Designing a minibinder against a phage tail protein

The surface covered by the binder is largely helical, with methionine, alanine, valine and leucine side chains bordered by charged residues and loops. It belongs to a phage tail protein from Betaproteobacteria.

Target sequence: MSEPITLEKPIARGEQTIPAITLRKPDAGALRGIVLSDLLRMEAGAVADLLPRITEPPLLPHEVARMDAADLMACAVEISNFLLPRSLKPAG

Starting binder, 85 residues: SRWGLSPEELLEVFRRIFLKLYNKYFGSDDDEEAEEFFKALLEAFEQGLSEEDAREKVLETFGGDPSATRNLVEIFYNFIDNNFQ

Folding the sequences together gives this model.
């Protein structure tokens, strides 16, 4: 699971809002039907197709379609981070 | 752009996200260091440097962990080459 991503535009769900989400590292099942190279290139459509499968709480496709562009891009960067070779622990 | 943003807006959004990623990778809370790293990569890209040459340049200049640096540079170049042009 990623660290929580605080949304610039919280997602409305009825009278409640979703102010933050976490992402889990996608497995082969989550990637089904998604071109991996599109994710690595940060193609907005590919990212949007993946998010319902890996978000906590699970986002609906129409909720993803209305996400603020900055929030979607933050997700895209985190997904790329999951897919790239394992890095060393942060210095600290 | 495919993100629905002007080129200037797209770069600014990416910059903010990239700075947070830098600070996470390097355990830093100093946005100036992260901004200098981002500016160095942007300059390298504008000068026409390859991803590999840019990586070597920022490794030499900033002296960070090679694996973390490789990932940051790859994310930068993947985004800029594919989404900004």
């Amino acid at each position: 699971m990623s660290e929580p991503i605080t949304l610039e535009k919280p997602i409305a769900r009825g009278e409640q809002t979703i102010p933050a989400i976490t992402l889990r590292k996608p497995d082969a099942g989550a990637l089904r039907g998604i071109v991996l190279s599109d994710l690595l290139r940060m193609e907005a459509g590919a990212v949007a197709d993946l998010l319902p499968r890996i978000t906590e709480p699970p986002l609906l496709p129409h909720e993803v379609a209305r996400m603020d562009a900055a929030d979607l891009m933050a997700c895209a960067v985190e997904i790329s981070n999951f897919l790239l070779p394992r890095s060393l622990k942060p210095a600290g | 752009s495919r993100w629905g943003l002007s080129p200037e807006e797209l770069l600014e959004v990416f910059r903010r996200i990239f700075l947070k990623l830098y600070n996470k990778y390097f355990g830093s809370d100093d946005d100036e260091e992260a901004e200098e790293f981002f500016k160095a990569l942007l300059e390298a890209f504008e000068q026409g440097l390859s991803e590999e040459d840019a990586r070597e340049k920022v490794l030499e200049t900033f002296g960070g962990d090679p694996s973390a640096t490789r990932n940051l540079v790859e994310i930068f170049y993947n985004f800029i080459d594919n989404n900004f042009q």

All structures and binding effects described here come from a prediction model, not from laboratory measurement.

The binder uses its opening loop and helices 1 and 4 to cover target Met42, Met73, Val77 and Leu84. Each step changes the parent, meaning the best design so far, and is compared with it. Residues belong to the binder unless marked as the target's.

Step 1. What happens with proline in place of Lys24, tyrosine in place of Phe79 and leucine in place of Asn82?

Prediction: Severely damaging, and the binder can no longer be placed reliably. In the parent, Lys24 pairs with target Glu78, Phe79 covers target Met42 and Met73, and Asn82 hydrogen-bonds to target Arg41 and Glu43. Proline may distort helix 1, and tyrosine's hydroxyl may suit the methionines poorly.

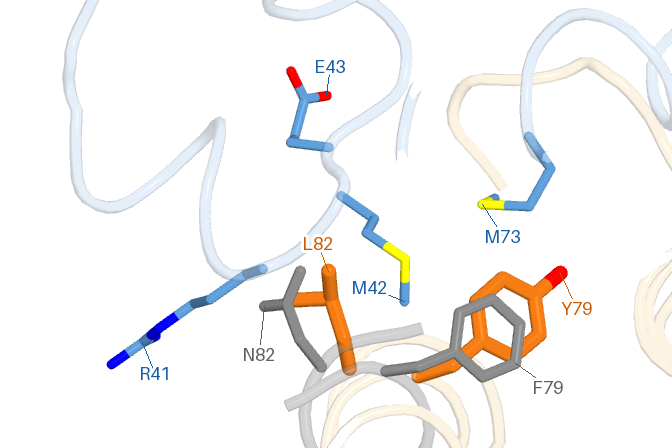
Leu82 and Tyr79 near target Arg41, Met42, Glu43 and Met73, with old side chains gray, new ones orange and target residues blue. Dashes in these pictures mark polar contacts in a single prediction; the text follows the consensus of the predictions, so the two can differ.

Step 2. What about serine in place of Phe14 and leucine in place of Ile17, both in helix 1?

Prediction: The pair is very damaging, leaving the binding arrangement uncertain. Both original residues lie against target Met73, with Ile17 also reaching target Ala74 and Val77. Small, polar serine probably covers this oily patch poorly, though leucine may contribute.

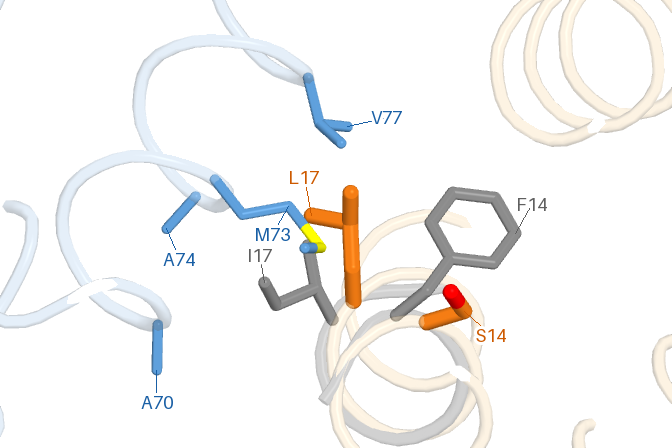
Leu17 and Ser14, overlaid on the parent's pose, near target Ala70, Met73, Ala74 and Val77.

Step 3. How does helix 4 take isoleucine in place of Phe79 and methionine in place of Asn82?

Prediction: Highly damaging, with no dependable model of the complex. Losing the ring beside the target methionines, or the amide beside target Arg41 and Glu43, could be responsible.

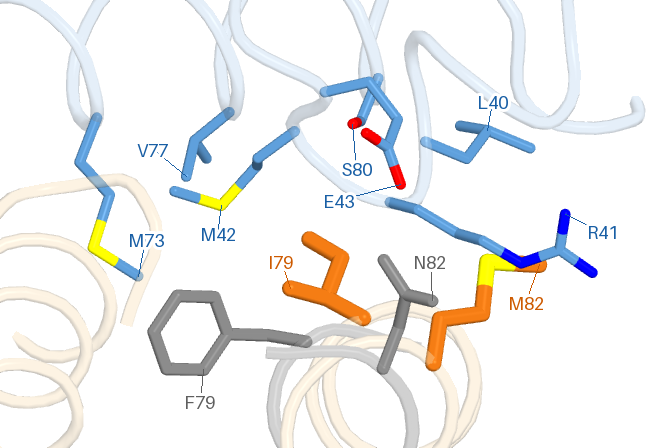
Met82 and Ile79 near target Arg41, Met42, Glu43 and Met73.

Step 4. What follows from alanine in place of Ile17 and leucine in place of Glu74?

Prediction: Strongly advantageous, and this becomes the parent. Ala17 still touches target Met73 and Val77, while Leu74 gives target Leu84 a nonpolar neighbor. Phe14 now reaches target Met42 and Val77, and Trp3 hydrogen-bonds to the target Met42 backbone. The smaller alanine may let helix 1 settle closer, although Leu10 and Asn78 lose contacts.

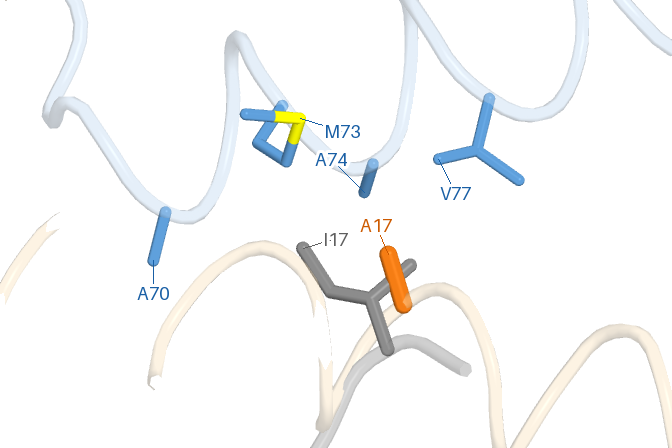
Ala17 near target Ala70, Met73, Ala74 and Val77.

Step 5. What about serine in place of Arg2, arginine in place of Lys24 and glutamate in place of Asp65?

Prediction: The set is advantageous and is carried forward. In the opening loop, Ser2 trades a salt bridge with target Glu43 for a hydrogen bond. Arg24 keeps the bridge to target Glu78 and touches target Glu3, while loop residue Glu65 meets target Leu88. The longer side chains may extend the interface.

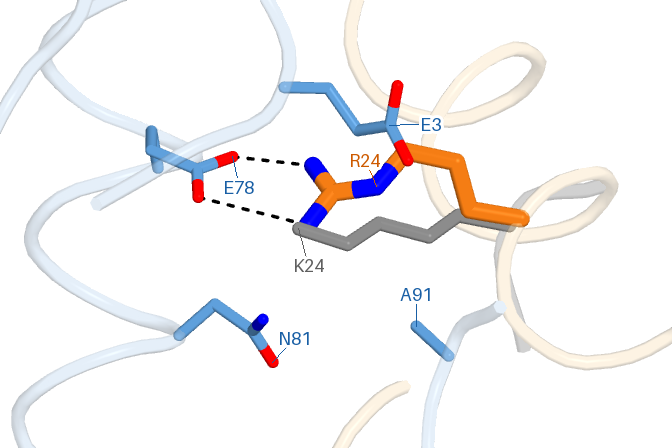
Arg24 near target Glu3, Glu78 and Asn81.

Step 6. How do leucine in place of Val13, arginine in place of Asn71 and histidine in place of Asn83 fare?

Prediction: Advantageous, giving the next parent. Leu13 adds target Ala69 to its neighbors. In helix 4, Arg71 extends backbone hydrogen bonding from target Pro85 to target Asn81, Leu84 and Arg86. Where asparagine made little contact, His83 bonds to the backbone of target Arg41 and Met42. Any of these could help.

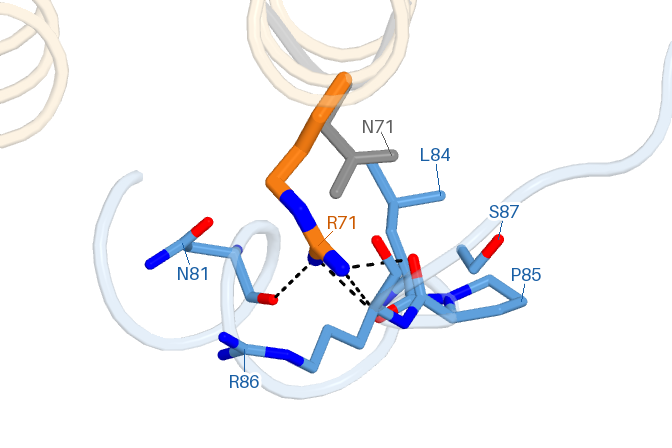
Arg71 near target Asn81, Leu84, Pro85 and Arg86.

Step 7. What happens with asparagine in place of Ser2 and tyrosine in place of Arg71?

Prediction: This is damaging, so the parent stays. Asn2 loses the hydrogen bond to target Glu43. Tyr71 retains backbone bonding only to target Asn81, and Ser67 lets go of target Arg86. A rigid ring may fit this target loop poorly.

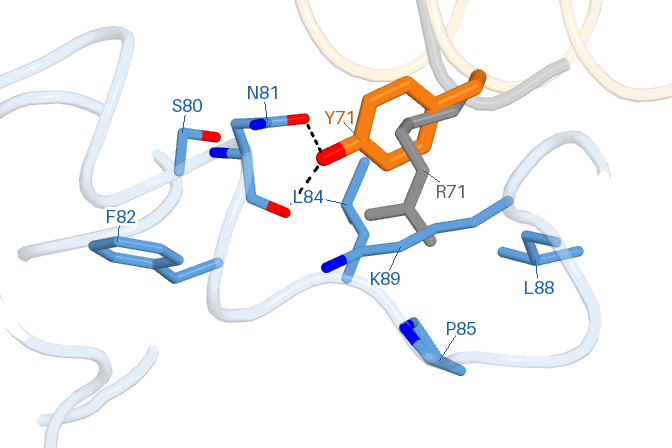
Tyr71 near target Asn81, Leu84 and Lys89.

Step 8. What about isoleucine in place of Leu13 and glutamate in place of Arg71?

Prediction: Tolerated, about level with the parent, and not kept. Ile13 has the same partners. Glu71 gives up arginine's backbone bonds and touches target Leu88, while Arg24 gains a salt bridge to target Glu3. Those backbone bonds therefore seem dispensable or replaceable.

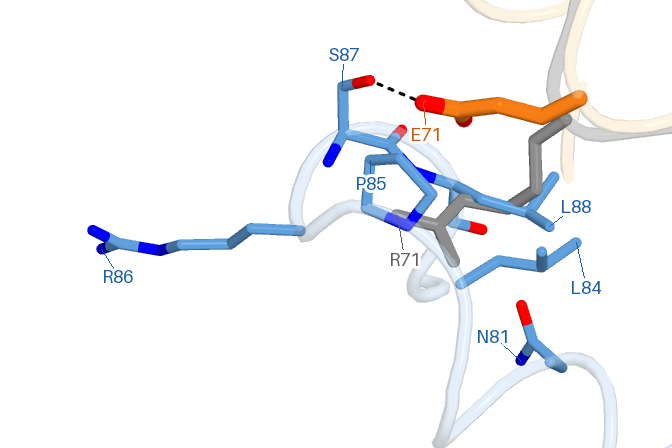
Glu71 near target Leu84, Arg86 and Leu88.

Step 9. What comes of tyrosine in place of Arg71 and phenylalanine in place of His83?

Prediction: Together they are damaging. Tyr71 again loses the bonds to the target loop. Phe83 rests against target Met42, but its ring cannot make histidine's hydrogen bonds, which may add to the cost.

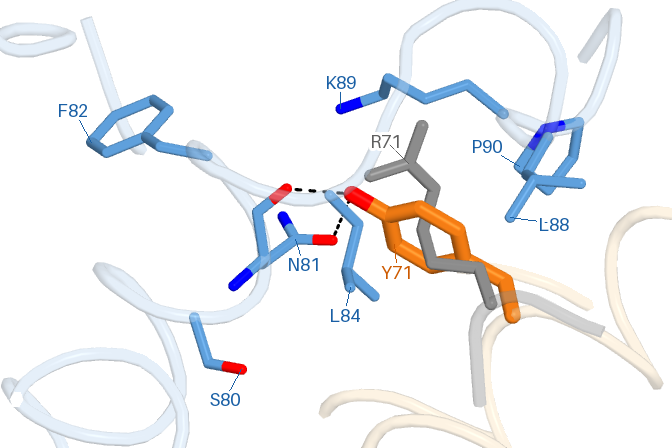
Tyr71 near target Asn81, Leu84, Lys89 and Pro90.

Step 10. How does tyrosine in place of Arg71 fare alongside threonine in place of Ile75?

Prediction: Severely damaging. Ile75 sits against target Asn81 and Leu84, whereas Thr75 only grazes target Met42 and Leu84. A smaller, polar residue here probably compounds the altered loop contacts of Tyr71.

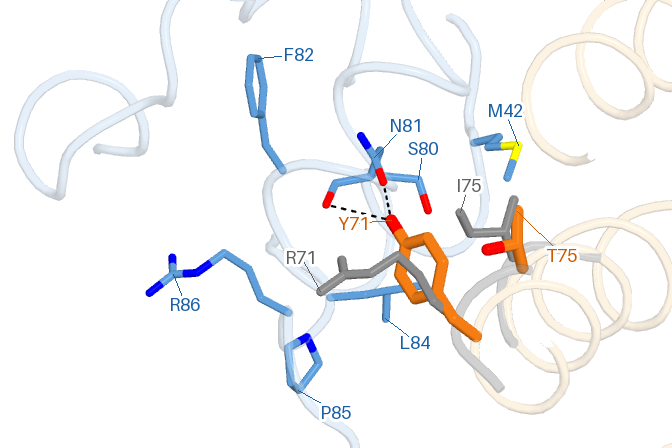
Tyr71 and Thr75 near target Met42, Asn81 and Leu84.

Step 11. What about lysine in place of Ser2, proline in place of Leu10 and methionine in place of Phe79?

Prediction: The combination is very damaging. Lys2 loses serine's hydrogen bonds to target Glu43 and Ala44. Pro10 nearly loses contact with target Met73 and may disturb helix 1. Met79 still meets target Met42.

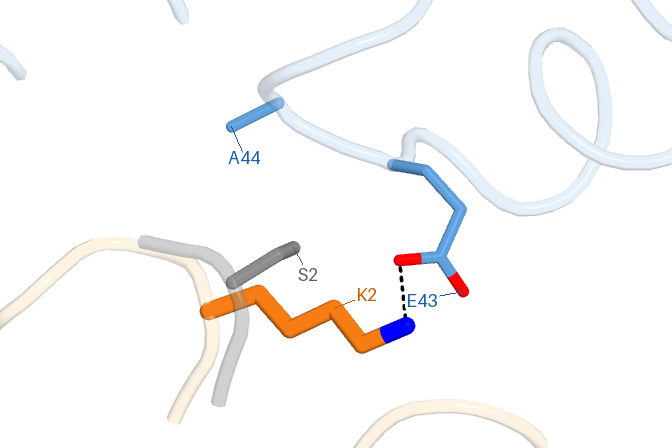
Lys2 near target Glu43 and Ala44.

Step 12. What follows from leucine in place of Arg70, tyrosine in place of Arg71 and leucine in place of Ile75?

Prediction: Highly damaging. The arginines' hydrogen bonds to the target backbone disappear, and Leu75 shifts from target Asn81 and Leu84 to target Met42. Helix 4 may hold the target's final loop less well.

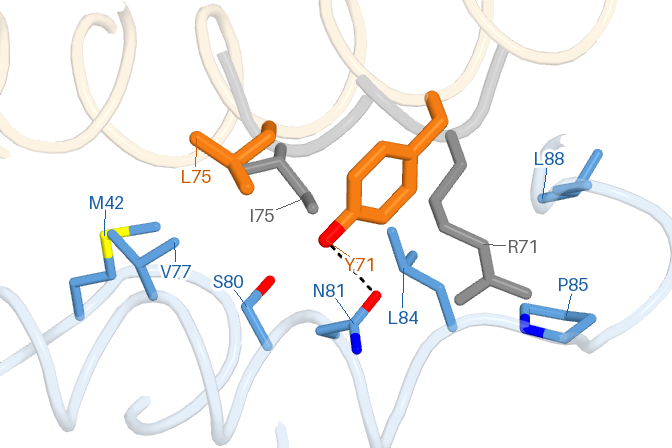
Tyr71 and Leu75 near target Met42, Asn81 and Leu84.

Step 13. How do glutamine in place of Leu13, serine in place of Arg70 and arginine in place of Leu74 fare?

Prediction: They are tolerated, with no clear gain, and the parent stays. Gln13 still meets target Ala70 and Met73, Ser70 keeps target Leu88, and Arg74 touches target Leu84 and Leu88. The carbon stems of glutamine and arginine may stand in for leucine.

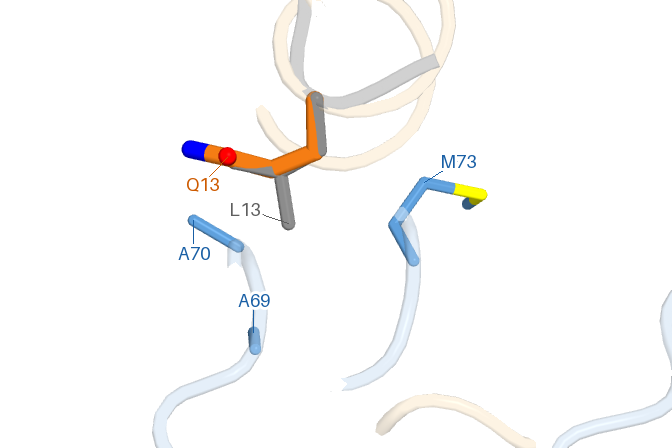
Gln13 near target Ala69, Ala70 and Met73.

Step 14. What happens with tryptophan in place of Phe14, tyrosine in place of Arg16 and isoleucine in place of Asn78?

Prediction: Severely damaging. Tyr16 exchanges the salt bridge to target Glu8 for a hydrogen bond, and position 78 remains marginal. Trp14 keeps phenylalanine's partners, but Leu10, Ala17 and Leu21 lose contacts, suggesting that the larger ring displaces helix 1.

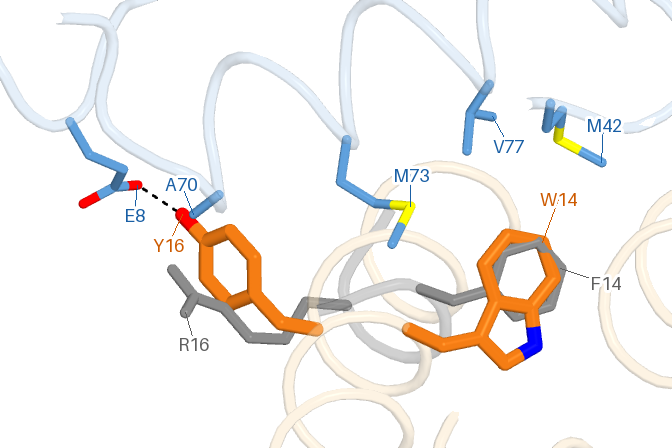
Trp14 and Tyr16 near target Glu8, Met42, Met73 and Val77.

Step 15. What about proline in place of Leu10 and histidine in place of Phe79?

Prediction: This pair is very damaging. Pro10 scarcely reaches target Met73, and His83 loses its bond to target Arg41. His79 stays beside target Met42, but its polarity, or helix strain from proline, may explain the result.

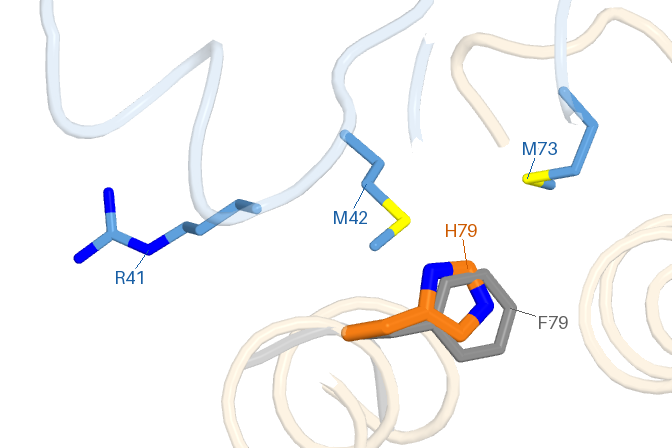
His79 near target Arg41, Met42 and Met73.

Step 16. What comes of valine in place of Phe14, lysine in place of Arg70 and phenylalanine in place of Asn78?

Prediction: Highly damaging. Val14 keeps target Met73 but loses target Met42 and Val77, probably leaving a gap. Lys70 retains only target Leu88, and the contact of Phe78 with target Leu40 does not compensate.

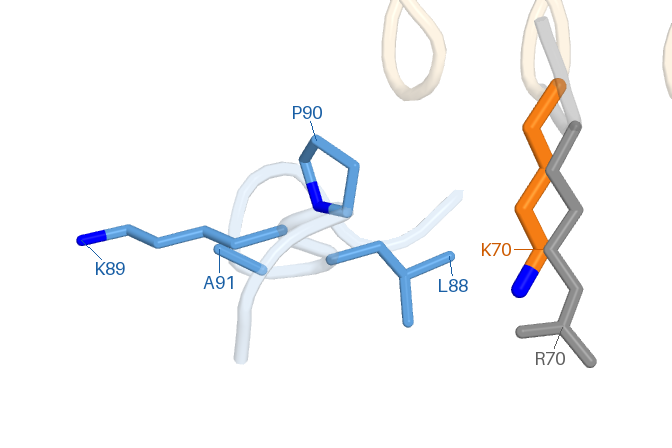
Lys70 near target Leu88, Lys89 and Pro90.

Step 17. How do methionine in place of Ile75 and threonine in place of Asn82 fare?

Prediction: The pair is advantageous and is kept. Met75 retains target Asn81 and Leu84 and adds target Met42, Val77 and Ser80. Thr82 touches target Arg41 but loses asparagine's hydrogen bonds. Flexible methionine plausibly fills the space better, though neither change is tested alone.

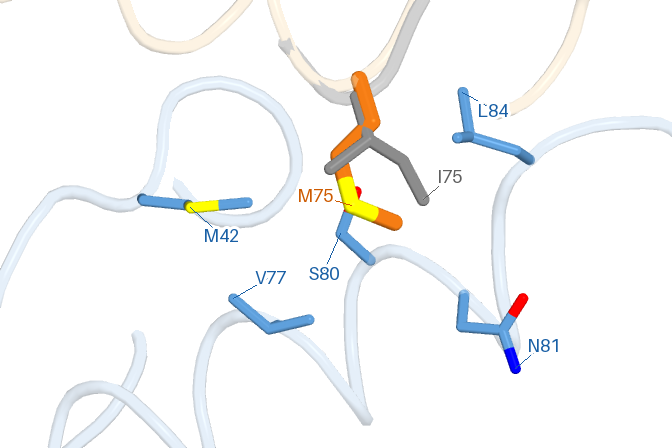
Met75 near target Met42, Val77, Ser80, Asn81 and Leu84.

Step 17 gives the best design overall, predicted to be far better than the start. It combines the changes from steps 4, 5, 6 and 17.

Final binder: SSWGLSPEELLELFRRAFLKLYNRYFGSDDDEEAEEFFKALLEAFEQGLSEEDAREKVLETFGGEPSATRRLVLMFYNFIDTHFQ

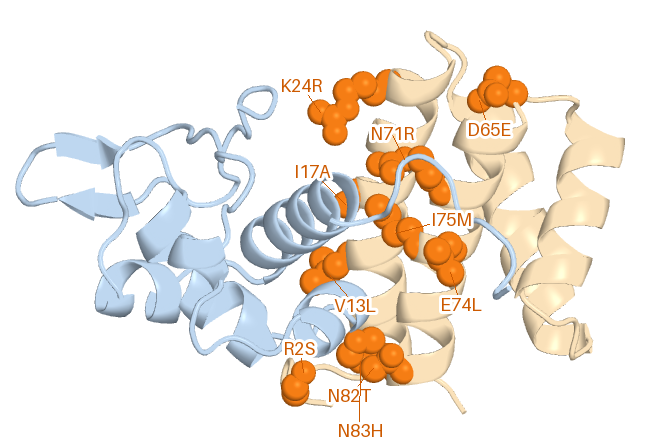
The final complex, with the target pale blue, the binder pale orange and side chains that differ from the start as orange spheres.

Because changes always come in groups, preferences at single positions are inferences. The predictions favor a nonpolar center over target Met42, Met73, Val77 and Leu84: aromatic Trp3, Phe14 and Phe79, leucine at 10 and 21, small alanine at 17 and flexible methionine at 75. Around it, they favor Arg16 and Arg24 facing target glutamates, with Ser2 and His83 hydrogen-bonding along target Arg41 to Ala44. Positions 13, 70 and 74 appear more permissive, and position 71 accepts arginine or glutamate.

The predictions disfavor designs with proline in helix 1, tyrosine at 71, threonine or leucine at 75, or any of the tested replacements for Phe14 and Phe79.